A phenylalanine sits on one helix of this target, a YfiR family protein from unclassified Bacteroidota, with other aromatic side chains nearby and lysines and glutamates around them. The design work began with a 69-residue minibinder modelled against that surface.

Target sequence: MLDKDKKNSPEFIKSAYVYNITKFVTWPLNAFNFSVSPFILGIFGNKSIGSPLVQVLRQKKIKNRDWKLDFYRTPEEIRYCHIVFVTDVSAAQAELLISSINQKHVLTIGDNIPNFCESGGLINIIGTVPELGFEINLNAFKLAKLEISPELIELSTII

Starting binder: MSKRKRKLERAFFHLTKVEYGLEGASEEKLERIRELLETFTEAQLAELVVQAFVADYDSENIRAIRRIV

The two are predicted to dock like this:
């Protein structure tokens, strides 16, 4: 059971949003090597989000799969993953990351990064905790071969 | 019911269906939950959606819904 003060932290709230966003996105079966392959969630930028994210994901599955957390220092380290959460980096750094990702099936989520979706990112989390909003680039979803549910689209600003 | 209120209701069900066991719930229970949600204002539904996003399962409104399940 998490301490109520920990559940109020901005990092925990953002982590909970990242987890719950997965409920609105569909990865095709061929995004996974095997039926038991884990769901891989990558973090690019500030690694401090890792501990709250583990706390949110504890005893949970993502898309009915076990999960694995990966930390990336450079875009070149990203070879196989299903989400990259981009946090505490400049808009210029995020743009470089986005332009370097050539593989399909990667959901890029920006942590309130200016022009994240304009640069080709899929979802940007915006606003002030705990009531966060979303910017979404639908064309980027199409290019990434990912589906997004109408229920999240309807809560979002489309870029 | 307003268009925005309907959007919030759909998002709430999408967020909670697995964790509250709603996928296995009878249509009667689902209808009771819909009836409860219709008594909420748009602002209350927006707050409910935020509570679901932040995994705040101890709020009074969340507890009321879970008691139906």
């Amino acid at each position: 059971m998490l301490d109520k003060d920990k559940k109020n932290s901005p990092e925990f709230i953002k982590s909970a949003y990242v987890y719950n966003i997965t409920k609105f996105v569909t990865w095709p079966l061929n995004a996974f090597n095997f039926s038991v392959s884990p769901f891989i969630l990558g973090i690019f930028g500030n690694k401090s989000i890792g501990s709250p994210l583990v706390q949110v994901l504890r005893q949970k599955k993502i898309k009915n799969r076990d999960w694995k957390l990966d930390f990336y220092r450079t875009p070149e380290e990203i070879r196989y993953c299903h989400i990259v959460f981009v946090t505490d980096v400049s808009a210029a750094q995020a743009e470089l990351l986005i332009s370097s990702i050539n593989q399909k099936h990667v959901l890029t989520i920006g942590d309130n990064i200016p022009n994240f979706c304009e640069s080709g990112g899929l979802i940007n989390i915006i606003g002030t905790v705990p009531e966060l909003g979303f910017e979404i680039n639908l064309n980027a979803f199409k290019l990434a071969k990912l589906e997004i549910s109408p229920e999240l689209i309807e809560l979002s600003t489309i870029i | 019911m307003s268009k925005r209120k309907r959007k919030l209701e759909r998002a709430f069900f999408h967020l909670t269906k697995v964790e509250y066991g709603l996928e296995g719930a009878s249509e009667e229970k689902l209808e009771r939950i819909r009836e409860l949600l219709e008594t909420f204002t748009e602002a209350q539904l927006a707050e409910l959606v935020v509570q679901a996003f932040v995994a705040d399962y101890d709020s009074e409104n969340i507890r009321a819904i879970r008691r139906i399940v």

Every structure and binding effect described here was computed rather than measured.

## Round 1: Phe53Gln

The binder's loop residue Phe53 lay against the target's Tyr17, Asn20, Phe24, Phe134 and Leu155. Swapping in glutamine was predicted to leave a far weaker binder. The variant had no reliable placement, probably because a polar amide is a poor substitute for a ring on such a greasy patch.

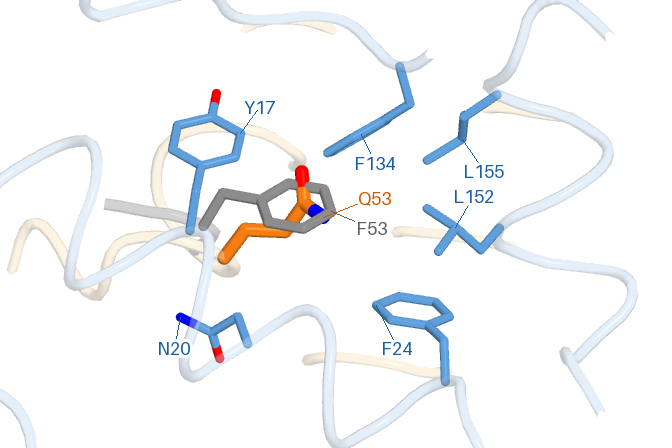
Phe53Gln overlaid on the earlier pose, with the old side chain gray, the new one orange and target residues, including Tyr17, Phe24 and Phe134, blue. The close-ups each come from a single predicted structure, whose polar contacts are dashed; the text goes by what most predictions agree on, which may be fewer bonds.

## Round 2: Lys7Leu

Lys7, on the binder's first helix, rested against the target's Glu154. Leucine made predicted binding far worse. No trustworthy pose emerged, though the acidic neighbor may favor a positive charge here.

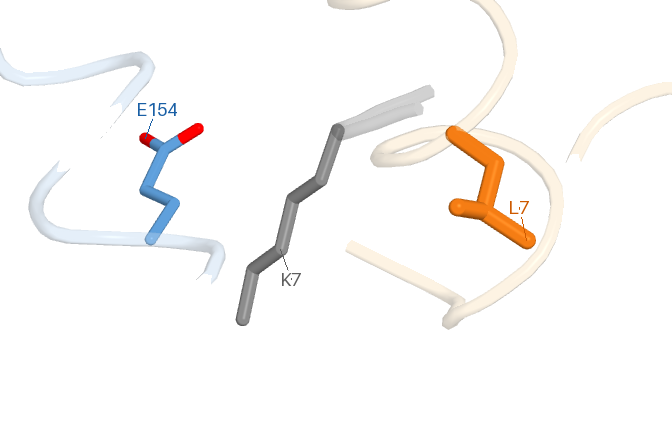
Lys7Leu overlaid on the earlier pose, beside target Glu154.

## Round 3: Val49Phe

Val49, on the binder's third helix, had no consistent contact with the target. The sequence containing Val49Phe was modelled to bind far more tightly and became the current lead.

The new ring reached the target's Tyr17, Phe24, Phe134 and Leu155, likely burying hydrophobic surface that valine was too short to cover. The binder also shifted, bringing its Lys7 and Leu8 against target Leu155 and letting Lys7 hydrogen-bond to the backbone of target Glu154.

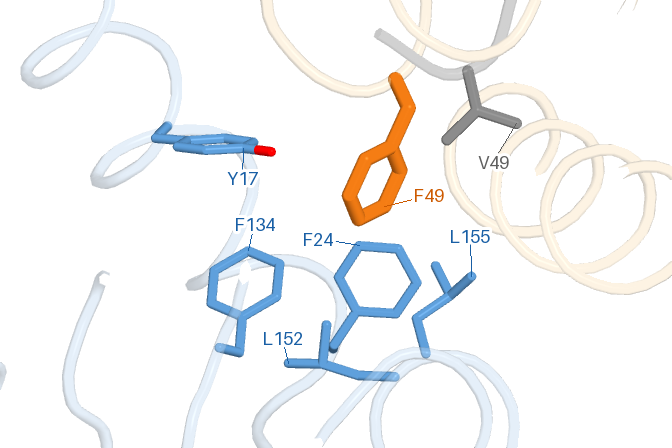
Val49Phe among target Tyr17, Phe24, Phe134, Leu152 and Leu155.

## Round 4: Ala55Thr

The binder's loop residue Ala55 shared a backbone hydrogen bond with target Val56 and touched target Arg58. The threonine variant was expected to associate about as readily as the current lead and was not kept. Threonine bonded to the backbone of target Gln55 instead, apparently an even trade.

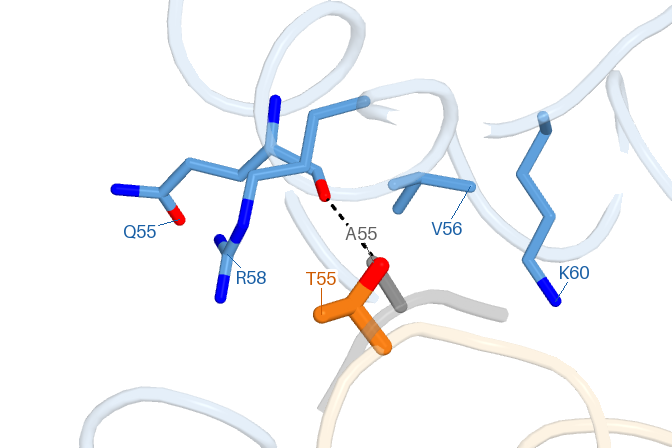
Ala55Thr near target Gln55, Val56, Arg58 and Lys60.

## Round 5: His14Phe

His14, on the binder's first helix, hydrogen-bonded to the backbone of target Lys23 and leaned on target Phe24 and Glu151. Phenylalanine left a far weaker binder in the prediction. The complex could not be placed with confidence, suggesting that an aromatic ring alone cannot replace histidine.

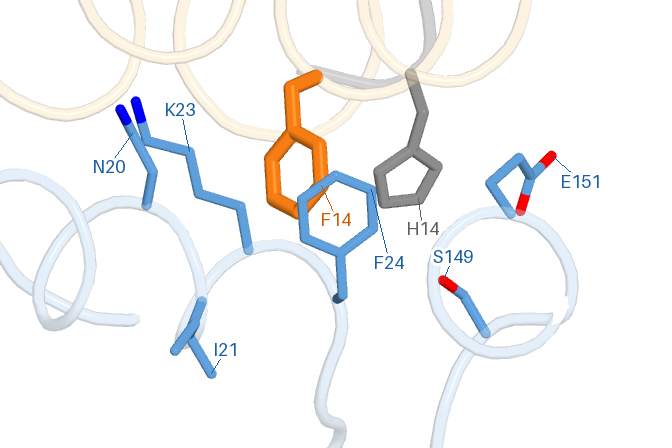
His14Phe overlaid on the earlier pose, near target Lys23, Phe24 and Glu151.

## Round 6: Phe49Tyr

The binder's Phe49 nestled among target Tyr17, Phe24, Phe134 and Leu155. Tyrosine made computed binding far worse, and no dependable pose was found. Its extra hydroxyl would plausibly have to shed water in this hydrophobic pocket without gaining a hydrogen-bond partner.

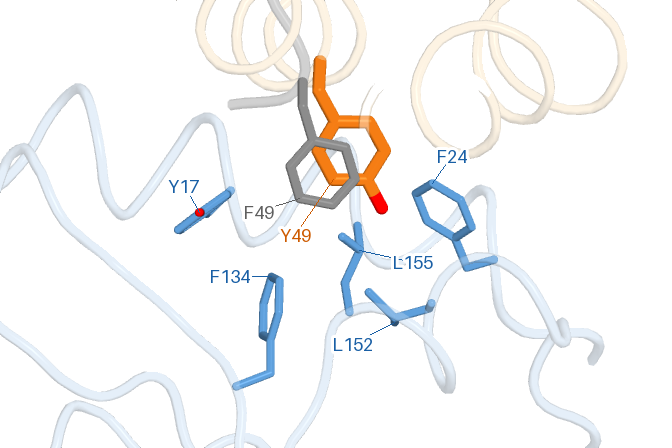
Phe49Tyr overlaid on the earlier pose, among target Tyr17, Phe24, Phe134 and Leu155.

## Round 7: His14Arg

Arginine replaced the binder's His14 beside target Lys23, Phe24 and Glu151. This sequence was predicted to bind far more loosely.

Arginine kept the backbone hydrogen bond and even added a salt bridge to target Glu151. But the pose shifted: binder Lys7 lost its hydrogen bond to target Glu154, and binder Ala11 left target Phe24. Accommodating the longer side chain may have cost more than the charge pair gained.

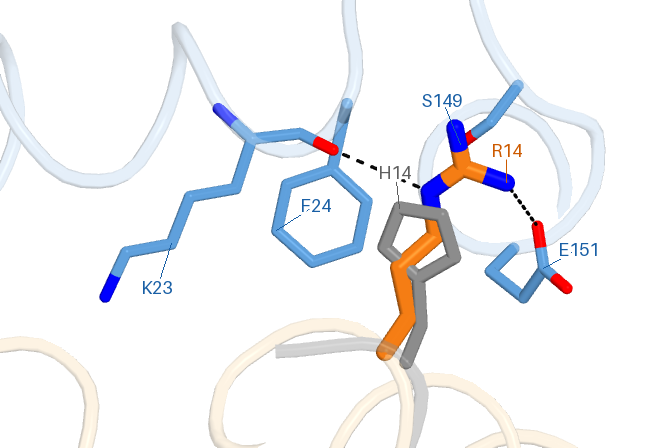
His14Arg with target Lys23, Phe24, Ser149 and Glu151.

## Round 8: Leu15Phe

Leu15, on the binder's first helix, touched target Asn20, Lys23 and Phe24. The phenylalanine variant was modelled to associate far less readily than the current lead.

The ring kept those neighbors, but binder Glu19 lost its salt bridge to target Lys60, and binder Phe49 lost touch with target Phe134. The added bulk probably disturbed the surrounding fit.

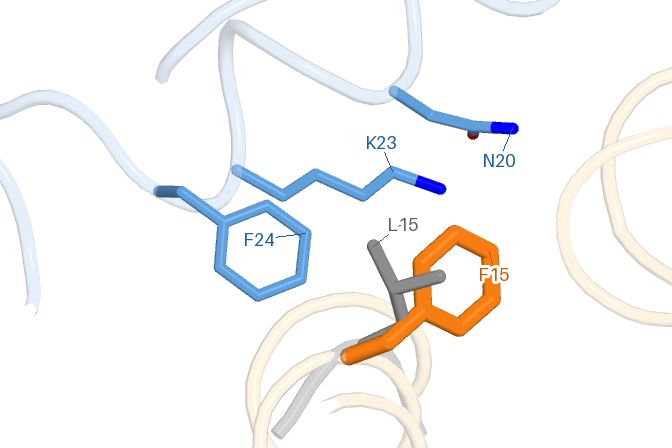
Leu15Phe against target Asn20, Lys23 and Phe24.

## Round 9: Glu19His

Glu19, further along the same binder helix, formed salt bridges with target Lys23 and Lys60. Swapping in histidine gave a weaker predicted binder. Histidine hydrogen-bonded to target Lys23, but the salt bridges vanished and the pose shifted. These lysines likely prefer a negative partner.

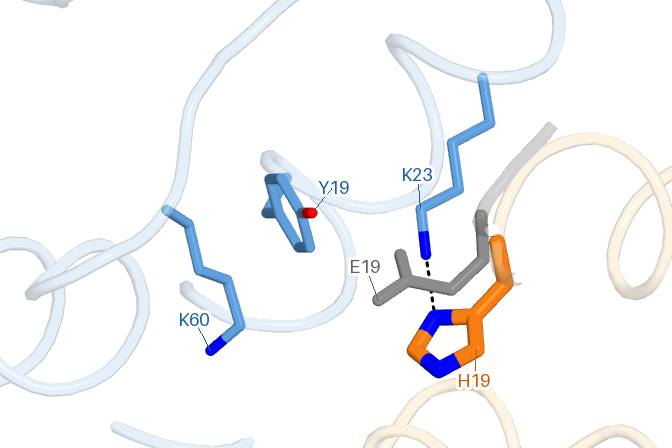
Glu19His near target Tyr19, Lys23 and Lys60.

## Round 10: Arg10Asn

Arg10, on the binder's first helix, made a salt bridge with target Glu154. Asparagine made little difference to predicted binding, so the current lead stood. It only grazed target Glu151, implying that the bridge contributed little, as is common for charge pairs exposed to water.

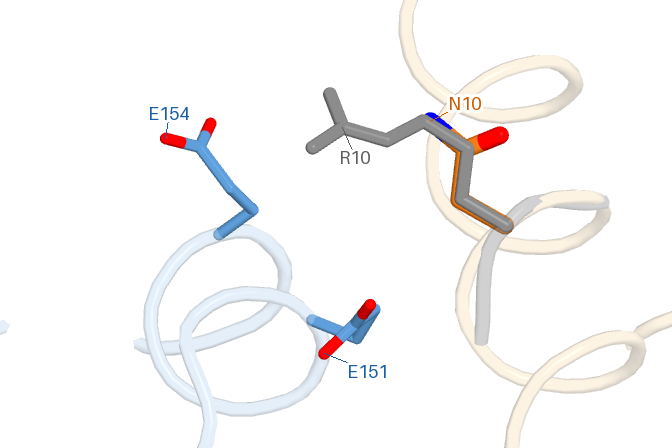
Arg10Asn near target Glu151 and Glu154.

## Round 11: His14Ile

Isoleucine took the place of binder His14, with its bond to the target's Lys23 backbone. The sequence was computed to bind far more loosely. The binder adopted a different pose in which isoleucine merely brushed target Leu155, perhaps because a branched, nonpolar side chain offers neither histidine's shape nor its hydrogen bonding.

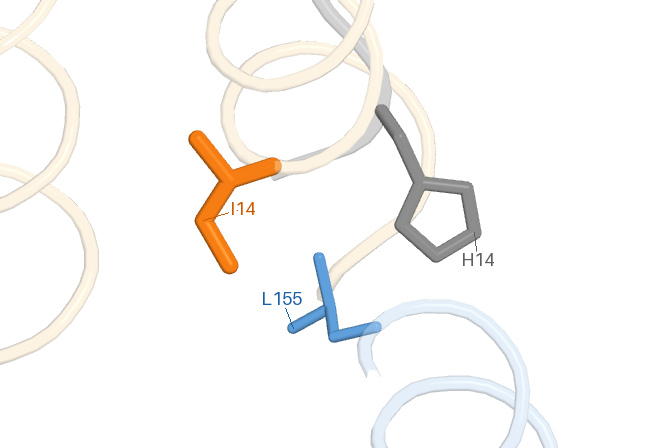
His14Ile near target Leu155, with the old binder overlaid on the new pose.

## Round 12: Lys7Arg

Binder Lys7 now touched target Glu154 and Leu155 and hydrogen-bonded to the former's backbone. The arginine variant was expected to associate about as readily as the current lead, which kept its lysine. Arginine preserved the packing without the hydrogen bond. Alongside the leucine result, this suggests that a long, positive side chain is what matters.

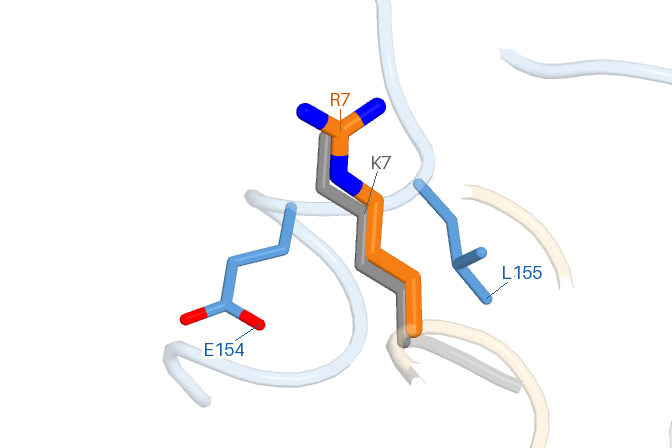
Lys7Arg beside target Glu154 and Leu155.

## Round 13: His14Gln

Glutamine stood in for binder His14, next to target Lys23, Phe24 and Glu151. The swap was predicted to leave a far weaker binder.

The backbone hydrogen bond and the contact with target Phe24 survived, but packing against target Glu151 was lost and the pose shifted. As with arginine, the bond alone seemed insufficient without histidine's compact, flat ring.

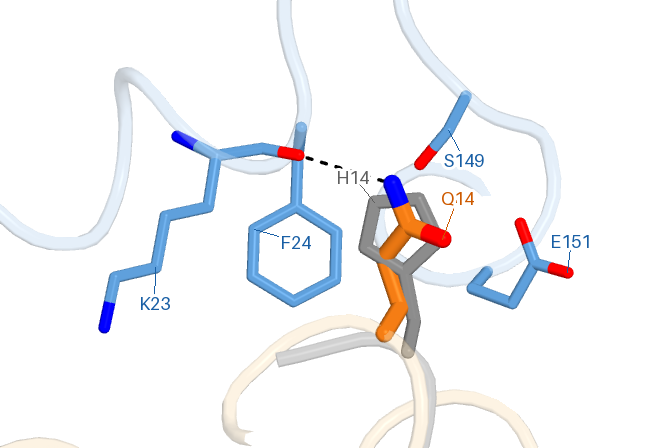
His14Gln with target Lys23, Phe24, Ser149 and Glu151.

## Round 14: Ala11Trp

Ala11, on the binder's first helix, sat against target Phe24. Tryptophan made modelled binding far worse. It spread across target Phe24, Phe134 and Leu155, while binder Phe49 lost contact with target Phe24, so the rings probably competed for the same space.

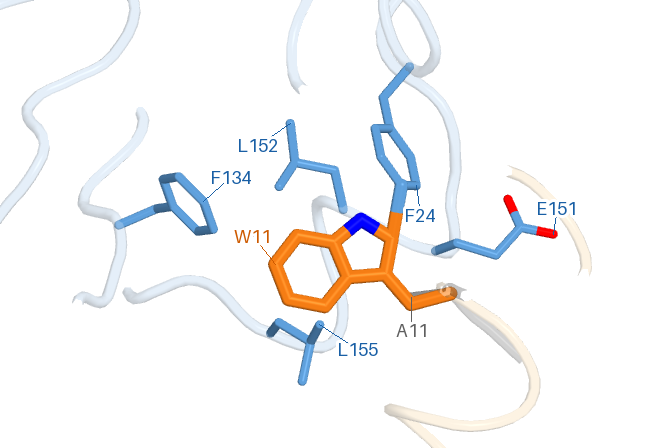
Ala11Trp among target Phe24, Phe134 and Leu155.

## Round 15: Arg10Phe

Phenylalanine replaced binder Arg10, the salt-bridge partner of target Glu154. This sequence was predicted to bind far more loosely, and its placement was uncertain. Since asparagine was tolerated, the lost bridge is an unlikely explanation. A bulky hydrophobic ring may simply suit this acidic edge poorly.

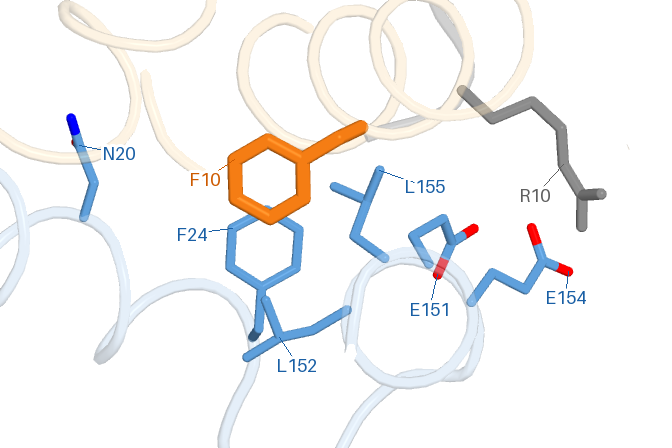
Arg10Phe overlaid on the earlier pose, near target Glu151, Glu154 and Leu155.

## Round 16: Ala55Pro

Binder Ala55 still touched target Arg58 and shared its backbone hydrogen bond with target Val56. The proline variant was computed to associate more readily and became the current lead.

Proline gave up that bond but lay against target Val56, Arg58 and Lys60. Broader packing, and perhaps a stiffer loop, could explain the gain.

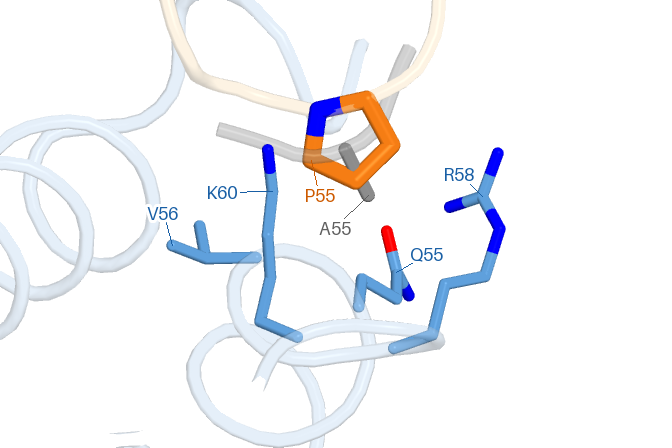
Ala55Pro near target Gln55, Val56, Arg58 and Lys60.

## What this target wants

The best design carried Val49Phe and Ala55Pro and was predicted to bind far better than the start, with a confidently modelled interface.

Final binder: MSKRKRKLERAFFHLTKVEYGLEGASEEKLERIRELLETFTEAQLAELFVQAFVPDYDSENIRAIRRIV

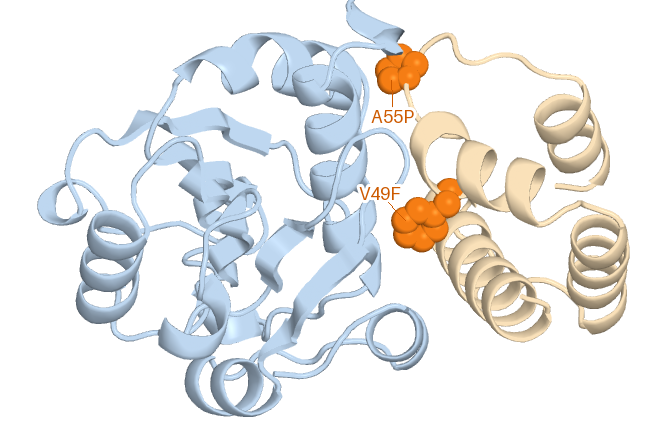
The final complex, with the target pale blue, the binder pale orange and the Val49Phe and Ala55Pro side chains as orange spheres.

The predictions favor phenylalanine at binder position 49, filling the hydrophobic patch formed by target Tyr17, Phe24, Phe134 and Leu155. Beside it, they favor histidine at binder position 14, which combines ring packing with a hydrogen bond to the target's Lys23 backbone. Every replacement tried there fared far worse.

Around that core, they favor glutamate at binder position 19 facing target Lys23 and Lys60, lysine or arginine at 7 near target Glu154, and proline in the loop at 55. Binder position 10 accepted either arginine or asparagine. Binder Phe53 mattered in the starting pose, but was not retested after it moved off the patch.

The predictions argue against adding a hydroxyl at binder position 49, placing hydrophobic side chains at 7 or 10, and crowding the core with large rings in place of the binder's Ala11 or Leu15.